Antibody Fv design against a phage tail assembly chaperone

A methionine at the start of a helix was the most distinctive residue of this site on the target, a phage tail assembly chaperone from Pseudomonadota. Side chains from both antibody chains met around it in the starting design. Every structure and outcome described here came from computational prediction, and none was measured.

Target sequence: MTNVTITPSEQIIKAATKELVVDDALGRKITLRKPSPLANLDFAKAAGGSELNMLYLAEVAHLKFVCAIDGEPVPTPASEAQLRALYQRLGEEGNEAAQRGVAASFINVATSESELKNS

Starting Fv: VH: QVQLVESGGGVVRPGRSLRLSCAASGFTFSEYDMNWVRQAPGKGLEWVAYIMKGSLFPYYRDSVKGRFTISRDDSKNTLYLQMNSLRTEDTAVYYCARPDIRRENGRLTLHGLDVWGLGTTVTVSS VL: DIVMTQSPLSLSVTPGEPASISCRSSQSLVYNDDQNVLDWYLQKPGHSPQLLIYLASERFSGVPDRFSGSGSGTEYTLKISRVEAEDVGVYYCMQGLQVRYTFGQGTKLEIK

Predicted structure:
Amino acid sequence: MTNVTITPSEQIIKAATKELVVDDALGRKITLRKPSPLANLDFAKAAGGSELNMLYLAEVAHLKFVCAIDGEPVPTPASEAQLRALYQRLGEEGNEAAQRGVAASFINVATSESELKNS
Amino acid sequence: QVQLVESGGGVVRPGRSLRLSCAASGFTFSEYDMNWVRQAPGKGLEWVAYIMKGSLFPYYRDSVKGRFTISRDDSKNTLYLQMNSLRTEDTAVYYCARPDIRRENGRLTLHGLDVWGLGTTVTVSS
Amino acid sequence: DIVMTQSPLSLSVTPGEPASISCRSSQSLVYNDDQNVLDWYLQKPGHSPQLLIYLASERFSGVPDRFSGSGSGTEYTLKISRVEAEDVGVYYCMQGLQVRYTFGQGTKLEIK
């Protein structure tokens, strides 16, 4: 059995379910949060609306969860130009980390509510 | 063995509701987008609804928008289609289908709808 | 929505002879300059659809090599080099470029 050490901030994030911080391969800290309903609507328009490209959406869907990089706030993209700018700013390392964090915590995971029910 | 099995079909009168389920096994359901596709008797295939992993971005064909709701419960490995205000033109066999999206050489590619369920029959008649 | 048009809609083939089915899209299915996001499916009588070809020309696992796909842009072809009795059914092309997937009308293949 391997011992896993969870840092205090990771424990707090897992319990609260509001924000998750992931480290990218360049050492940046990327903060993820569930977008508001309005931000989600604006993102859907920015990503192509009714002509939404399937693979393009798969590439950029994680961007709506990014709310900070190294503690500096990042607005949810509301135009294709803003989507592309954030995608470029994150680069390969940042996009990988954000995608991993979204998959671990925001894709069908009720972390704080599930923990309360199980306690 | 990778499998999708639909259930919840039946015979109902127009204006009623049905809820379809699609049970997934043999793969990590939470990592895949999912679709509903239908086929009216003697007719071709017609896409109905899509939902991204994480219950993101539900999309519908225009003729069912506002009446049908696609959802998923990844803890139960199950896809759902809530069908309200059913019409005779909704009569069909309903399939769930899994798109296989892979990252190859840093790029996403679609390897088709590689897993289909067996189908469940919905009949809407007066 | 992207309209997919198949021809012919019905095909009767002598066993051992070739068959060819075409699919035309109302707009290009090319993504990232080189991905033709076009699939081919077979629905055998009484069965659910099964994937044959993805990305216009890539055979799905287990599909016999007598099936081949080609084409690009807005025009695509499925070929069966020698039709066998088990190939009977309805063939559909599908575009996977947009989330709102669309299918061709289907081509029914029968044995003479």

Binder residues carry a VH or VL label, and unlabelled residues belong to the target. Numbering runs sequentially along each chain. That methionine, Met54, initially lay against VH Tyr50, VH Ile101, VL Val99 and VL Tyr101.

1. Leucine went in place of VH Asp33, which grazed Met54, and tryptophan in place of VH Met52, which rested against Leu57, Ala58 and Ala61. The variant ranked worse than the start. It could not be placed reliably on the target; crowding by tryptophan was one possibility, but neither mutation was tested alone.

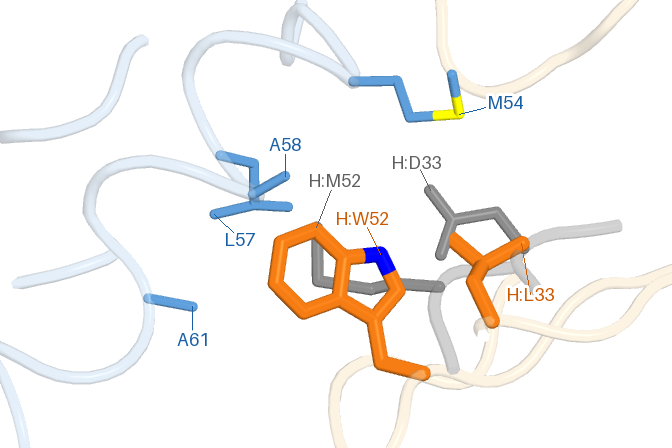
Tryptophan in place of VH Met52 and leucine in place of VH Asp33, with old side chains gray, new ones orange, and target Met54, Leu57, Ala58 and Ala61 blue. Dashes in these pictures mark polar contacts in a single prediction; the text counts only contacts that most of the models share.

2. This variant had arginine in place of VH Tyr50, a Met54 contact, and alanine in place of VL Gly96, which had no consistent partner. Computed binding went down, and no dependable binding geometry emerged. A charged side chain probably suited the nonpolar methionine less than an aromatic ring did.

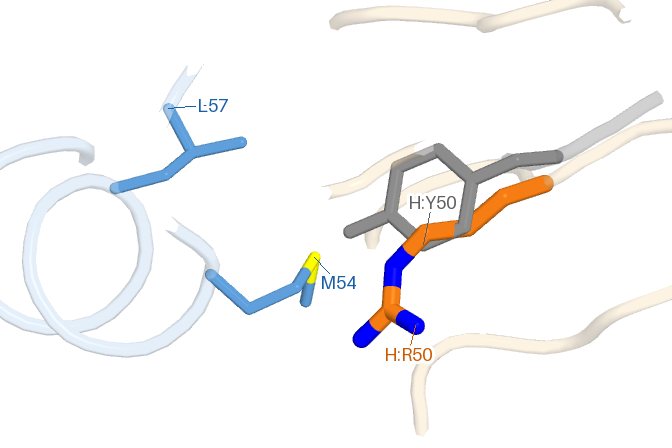
Arginine in place of VH Tyr50, with Met54 and Leu57.

3. Leucine was tried in place of VH Pro99, a CDR-H3 residue that only brushed Met54. It outperformed the start in silico and became the running best. The leucine settled against Met54, while VL Leu97 traded its backbone hydrogen bond to Asn53 for packing. The longer nonpolar side chain likely filled space that proline could not reach.

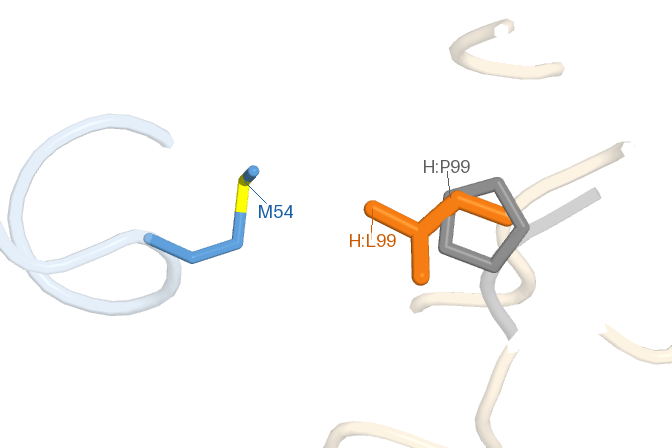
Leucine in place of VH Pro99, with Met54.

4. Glutamine went in place of VH Lys53, which touched Ile107. Around Met54, arginine went in place of VH Leu99 and leucine in place of VH Ile101. Tyrosine stood in place of VL Leu97, which contacted Asn53 and shared a backbone hydrogen bond with Met54. The combination ranked worse. All three new VH residues made only glancing contact, and VL Tyr31 lost its hydrogen bond to the Tyr56 backbone. Looser packing around Met54 plausibly outweighed a new backbone bond from VL Tyr97 to Asn53.

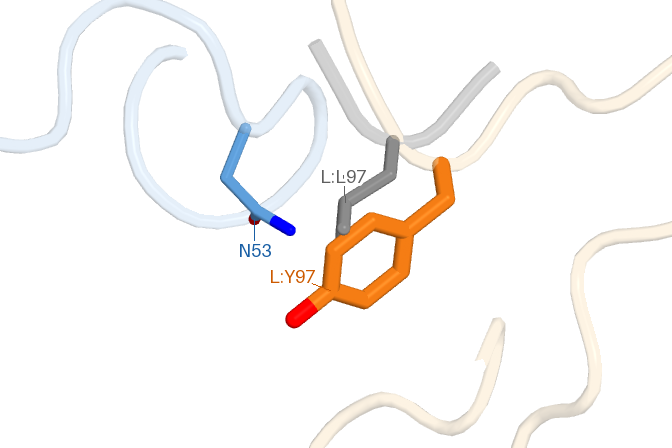
Tyrosine in place of VL Leu97, with Asn53.

5. Phenylalanine in place of VH Leu99, which lay against Met54, came with arginine in place of VL Leu97, the partner of Asn53 and Met54. This pair underperformed in silico. Phenylalanine still met Met54, and arginine gained a salt bridge to Glu51 and a backbone bond to Asn53. However, the backbone bond with Met54 disappeared, which may have cost more.

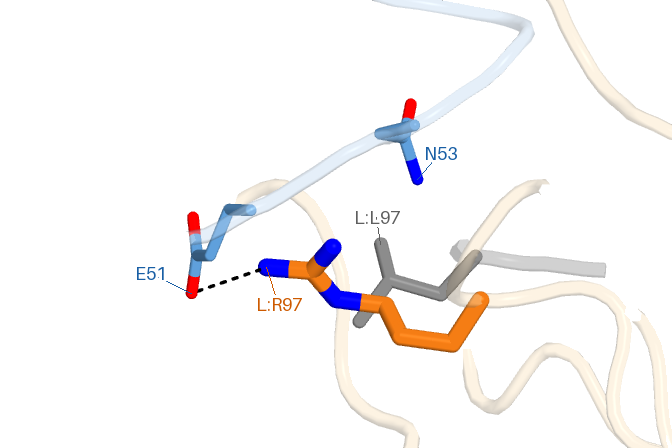
Arginine in place of VL Leu97, with Glu51 and Asn53.

6. Glutamate went in place of VH Asp33, now without a stable contact, and lysine in place of VH Arg103, which formed a salt bridge with Glu59. Alongside came leucine in place of VL Gln35, which grazed Leu55, and histidine in place of VL Leu97, beside Asn53 and Met54. Computed binding fell. Histidine hydrogen-bonded to Asn53, but the salt bridge vanished, as did VH Ile101's packing against Met54 and VL Tyr31's bond to Tyr56. Lysine perhaps lacked arginine's reach.

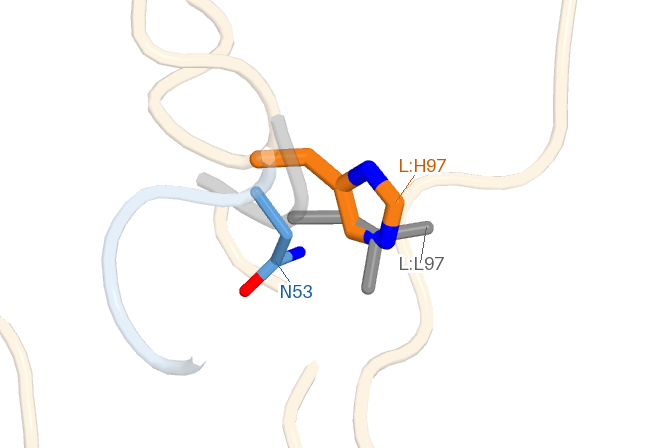
Histidine in place of VL Leu97, with Asn53.

7. The sole mutation was arginine in place of VL Gln98, which leaned on Glu51. It ranked worse. Arginine kept that contact and added a salt bridge, while VL Leu97 stopped packing against Asn53. Pairing charges means stripping some water from both, so the bridge may have offered little net gain.

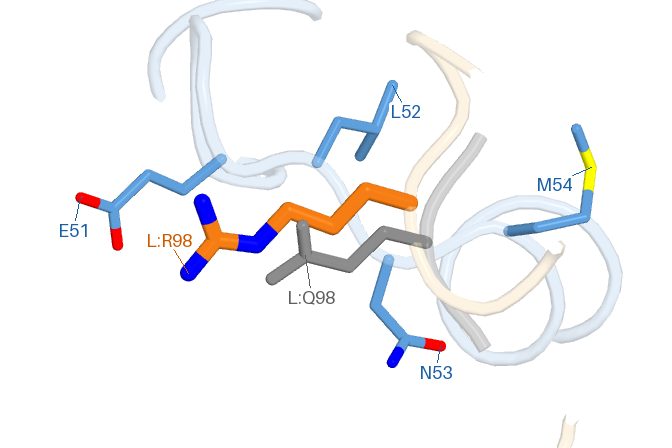
Arginine in place of VL Gln98, with Glu51, Leu52, Asn53 and Met54.

8. Aspartate went in place of VH Gly54, which skimmed Phe106 and Ile107, and threonine in place of VH Tyr59, which covered Leu52. Computed binding dropped sharply. No trustworthy pose was available to explain it, though a charge beside nonpolar residues and the loss of an aromatic ring were both reasonable suspects.

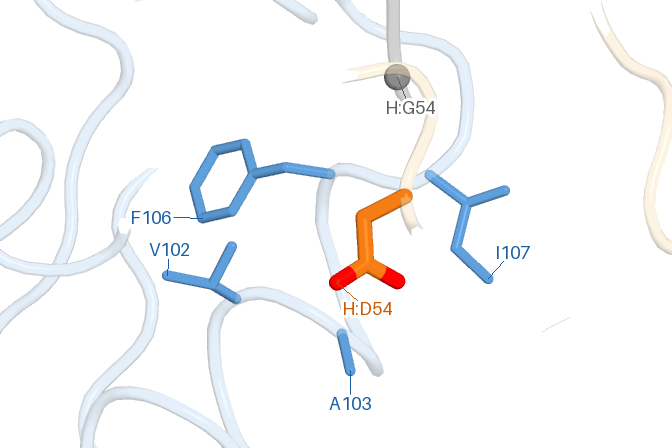
Aspartate in place of VH Gly54, with Val102, Ala103, Phe106 and Ile107.

9. With methionine in place of VH Leu56, a Phe65 contact, the ranking hardly moved, and the running best stayed. Methionine also reached Phe65, suggesting that either nonpolar side chain served, although VL Leu97 lost its packing against Asn53.

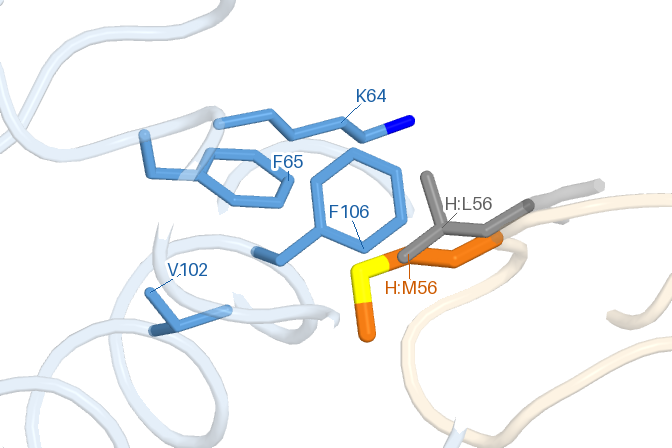
Methionine in place of VH Leu56, with Lys64, Phe65, Val102 and Phe106.

10. Tryptophan in place of VH Leu110, which touched Met54 and Leu55, was paired with leucine in place of VL Tyr101, another Met54 contact. The variant ranked better, and both mutations were carried forward. Tryptophan contacted Met54 and Leu55, the new leucine only grazed Met54, and VH Ile101 shifted from Met54 to Leu55. Shrinking one side chain may have made room for enlarging the other, but their contributions were not separated.

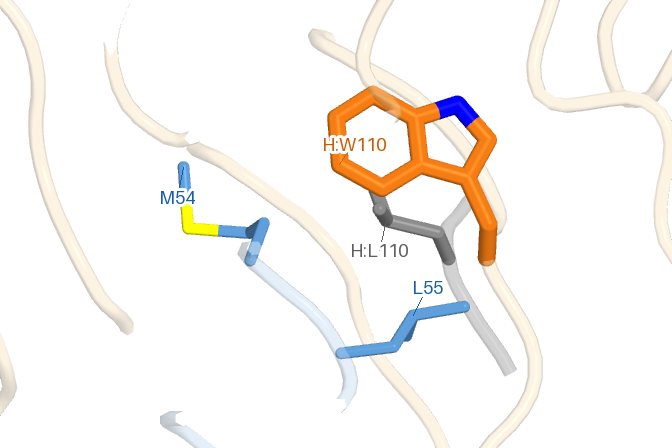
Tryptophan in place of VH Leu110, with Met54 and Leu55.

11. Methionine in place of VH Leu56, still against Phe65, was tried on the new running best. Computed binding was essentially unchanged, and the mutation was not kept. The Phe65 contact persisted, and losing a hydrogen bond between framework VH Ser75 and Ser114 seemed to matter little.

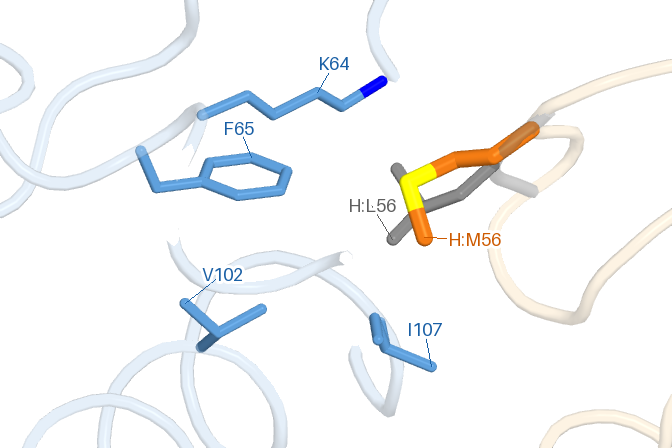
Methionine in place of VH Leu56, with Lys64, Phe65, Val102 and Ile107.

12. Isoleucine went in place of VH Phe57, whose ring lay among Phe43, Leu57, Ala61 and Lys64. The variant ranked about level, leaving the running best in place. Isoleucine retained only Leu57 and Lys64, so an aromatic ring appeared dispensable here.

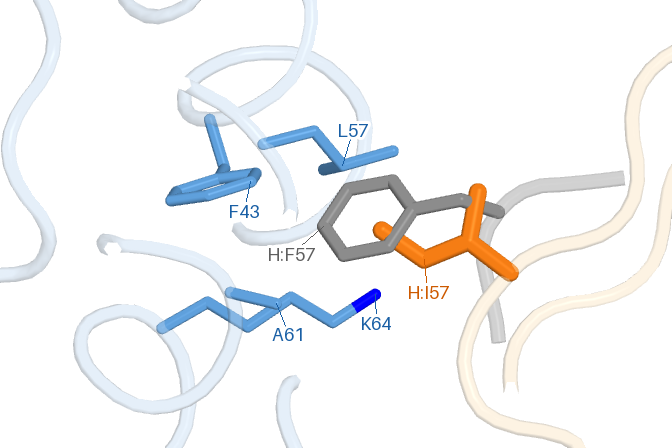
Isoleucine in place of VH Phe57, with Phe43, Leu57, Ala61 and Lys64.

13. Tyrosine in place of VH Phe57, at that same patch, accompanied phenylalanine in place of VH Ile101, which touched Leu55. Together they underperformed in silico. Tyrosine added a hydrogen bond to the Ala61 backbone, and phenylalanine reached Met54, Leu55 and Ala58. Those gains did not explain the result, but the pose shifted, possibly to accommodate the extra bulk.

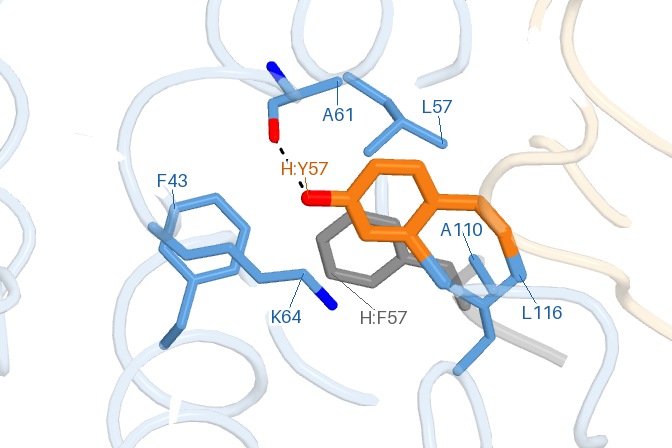
Tyrosine in place of VH Phe57, with nearby residues including Phe43, Leu57, Ala61 and Lys64.

14. Valine was put in place of VH Thr109, which lightly touched Leu55. The ranking held steady and threonine stayed. Valine made no lasting contact, consistent with a position peripheral to the interface.

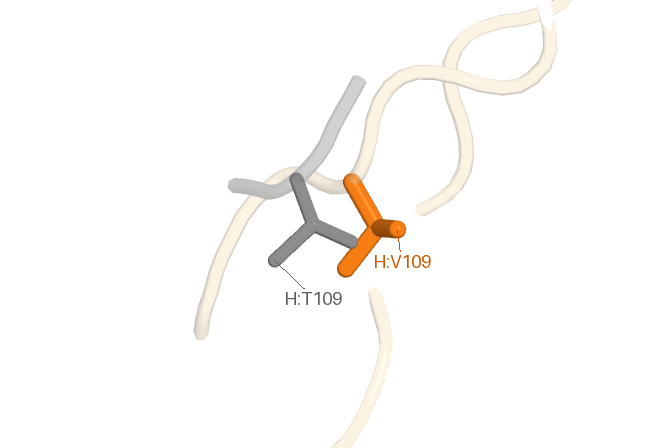
Valine in place of VH Thr109, with no target residue close enough to draw.

15. Alanine went in place of VL Val37, at the edge of Leu55, and valine in place of VL Leu97, beside Asn53 and Met54. Computed binding declined. The backbone bond with Met54 survived, but valine did not pack against Asn53, and both VL Ala37 and VH Trp110 came away from Leu55. The smaller side chains probably left this region underfilled.

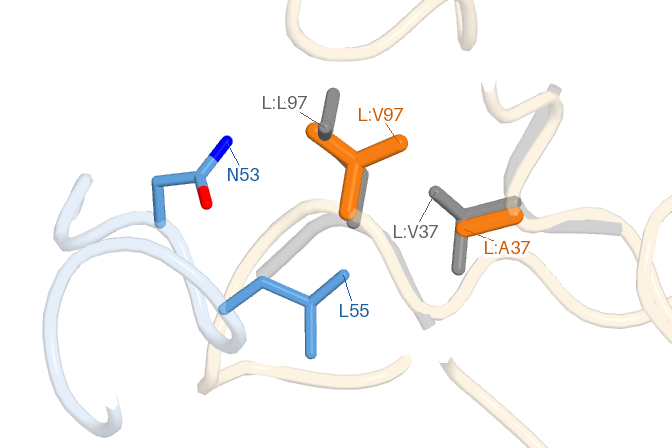
Valine in place of VL Leu97 and alanine in place of VL Val37, with Asn53 and Leu55.

16. CDR-H2 received methionine in place of VH Leu56, the Phe65 contact; glutamate in place of VH Phe57, which met Phe43, Leu57, Ala61 and Lys64; and glutamate in place of VH Pro58, which had no regular partner. Tyrosine also went in place of VL Leu97, beside Asn53 and Met54. This variant ranked better and became the running best. VH Met56 spread across Ala61, His62, Phe65 and Val102, and its backbone hydrogen-bonded to Lys64. VH Glu57 kept Phe43 and Leu57 and formed a salt bridge with Lys64, while VH Glu58 remained unengaged. VL Tyr97 made backbone bonds to Asn53 and Met54, though VL Tyr31 lost its bond to Tyr56. Since methionine alone had been neutral, the gain plausibly involved its combination with the new charge pair, but no single mutation could be credited.

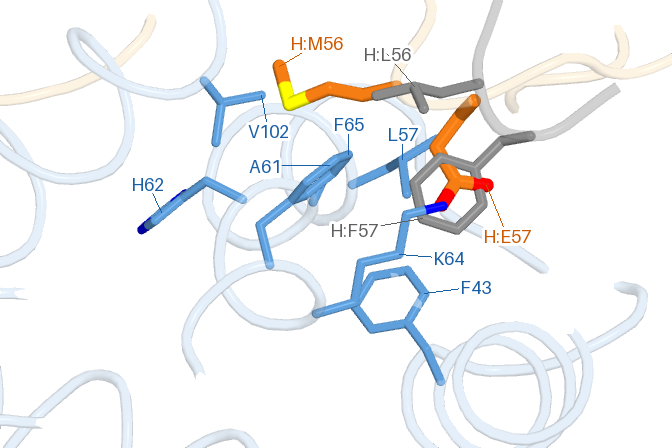
Glutamate in place of VH Phe57 and methionine in place of VH Leu56, with Phe43, Leu57, Ala61, His62, Lys64, Phe65 and Val102.

17. Leucine went in place of VH Met52, which touched Leu57 and Ala61, and tryptophan in place of VH Leu108, which touched Ala58 and Glu59. Glutamate stood in place of VL Gln98, loosely near Glu51 through Met54, and phenylalanine in place of VL Val99, nestled among Leu52, Met54 and Leu57. The set underperformed in silico. Tryptophan gained hydrogen bonds to Ala58 and Glu59, but VH Leu52 lost Ala61, and VL Phe99 held only Leu52. VH Leu99 also left Met54, and VH Ile101 left Leu55. Disrupted central packing likely outweighed the additions.

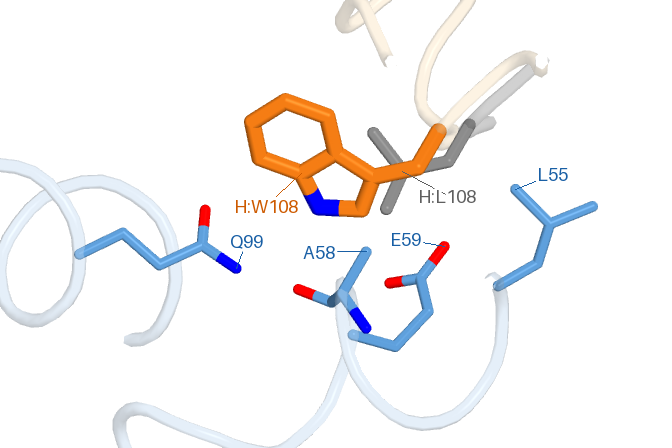
Tryptophan in place of VH Leu108, with Leu55, Ala58, Glu59 and Gln99.

Variant 16 was the overall best, combining its own mutations with those of variants 3 and 10. It ranked far better than the start, and its interface was predicted with moderate confidence.

Final Fv: VH: QVQLVESGGGVVRPGRSLRLSCAASGFTFSEYDMNWVRQAPGKGLEWVAYIMKGSMEEYYRDSVKGRFTISRDDSKNTLYLQMNSLRTEDTAVYYCARLDIRRENGRLTWHGLDVWGLGTTVTVSS VL: DIVMTQSPLSLSVTPGEPASISCRSSQSLVYNDDQNVLDWYLQKPGHSPQLLIYLASERFSGVPDRFSGSGSGTEYTLKISRVEAEDVGVYYCMQGYQVRLTFGQGTKLEIK

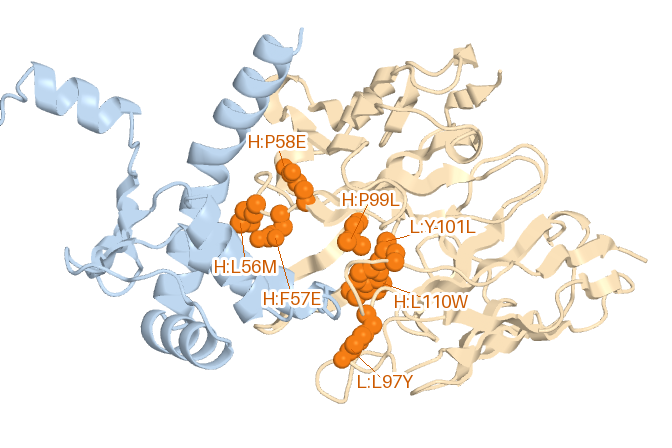
The final complex, with the target pale blue, the binder pale orange and side chains that differ from the start as orange spheres.

The predictions favored a close nonpolar fit around Met54 and Leu55, supplied by aromatic VH Tyr50, VH Trp110 and VL Tyr31 and aliphatic VH Leu99, VH Ile101 and VL Val99. Backbone hydrogen bonds from VL Tyr97 and VL Val99 held the stretch from Leu52 to Met54, and the ring of VH Tyr59 covered Leu52 and Leu57. Farther along, the favored design placed flexible nonpolar VH Met52 and VH Met56 around Ala61, VH Leu108 against Ala58, positive VH Arg103 opposite Glu59, and negative VH Glu57 opposite Lys64.

The predictions disfavored variants with charges beside nonpolar patches (VH 50, 54 and 99), added bulk at VH 52, VH 101 or VL 99, or smaller side chains at VH 59, VL 37 and VL 97, although all of that evidence came from combined mutations. Salt bridges to Glu51 did not bring a better ranking, and extra hydrogen bonds did not rescue variants that loosened the packing around Met54.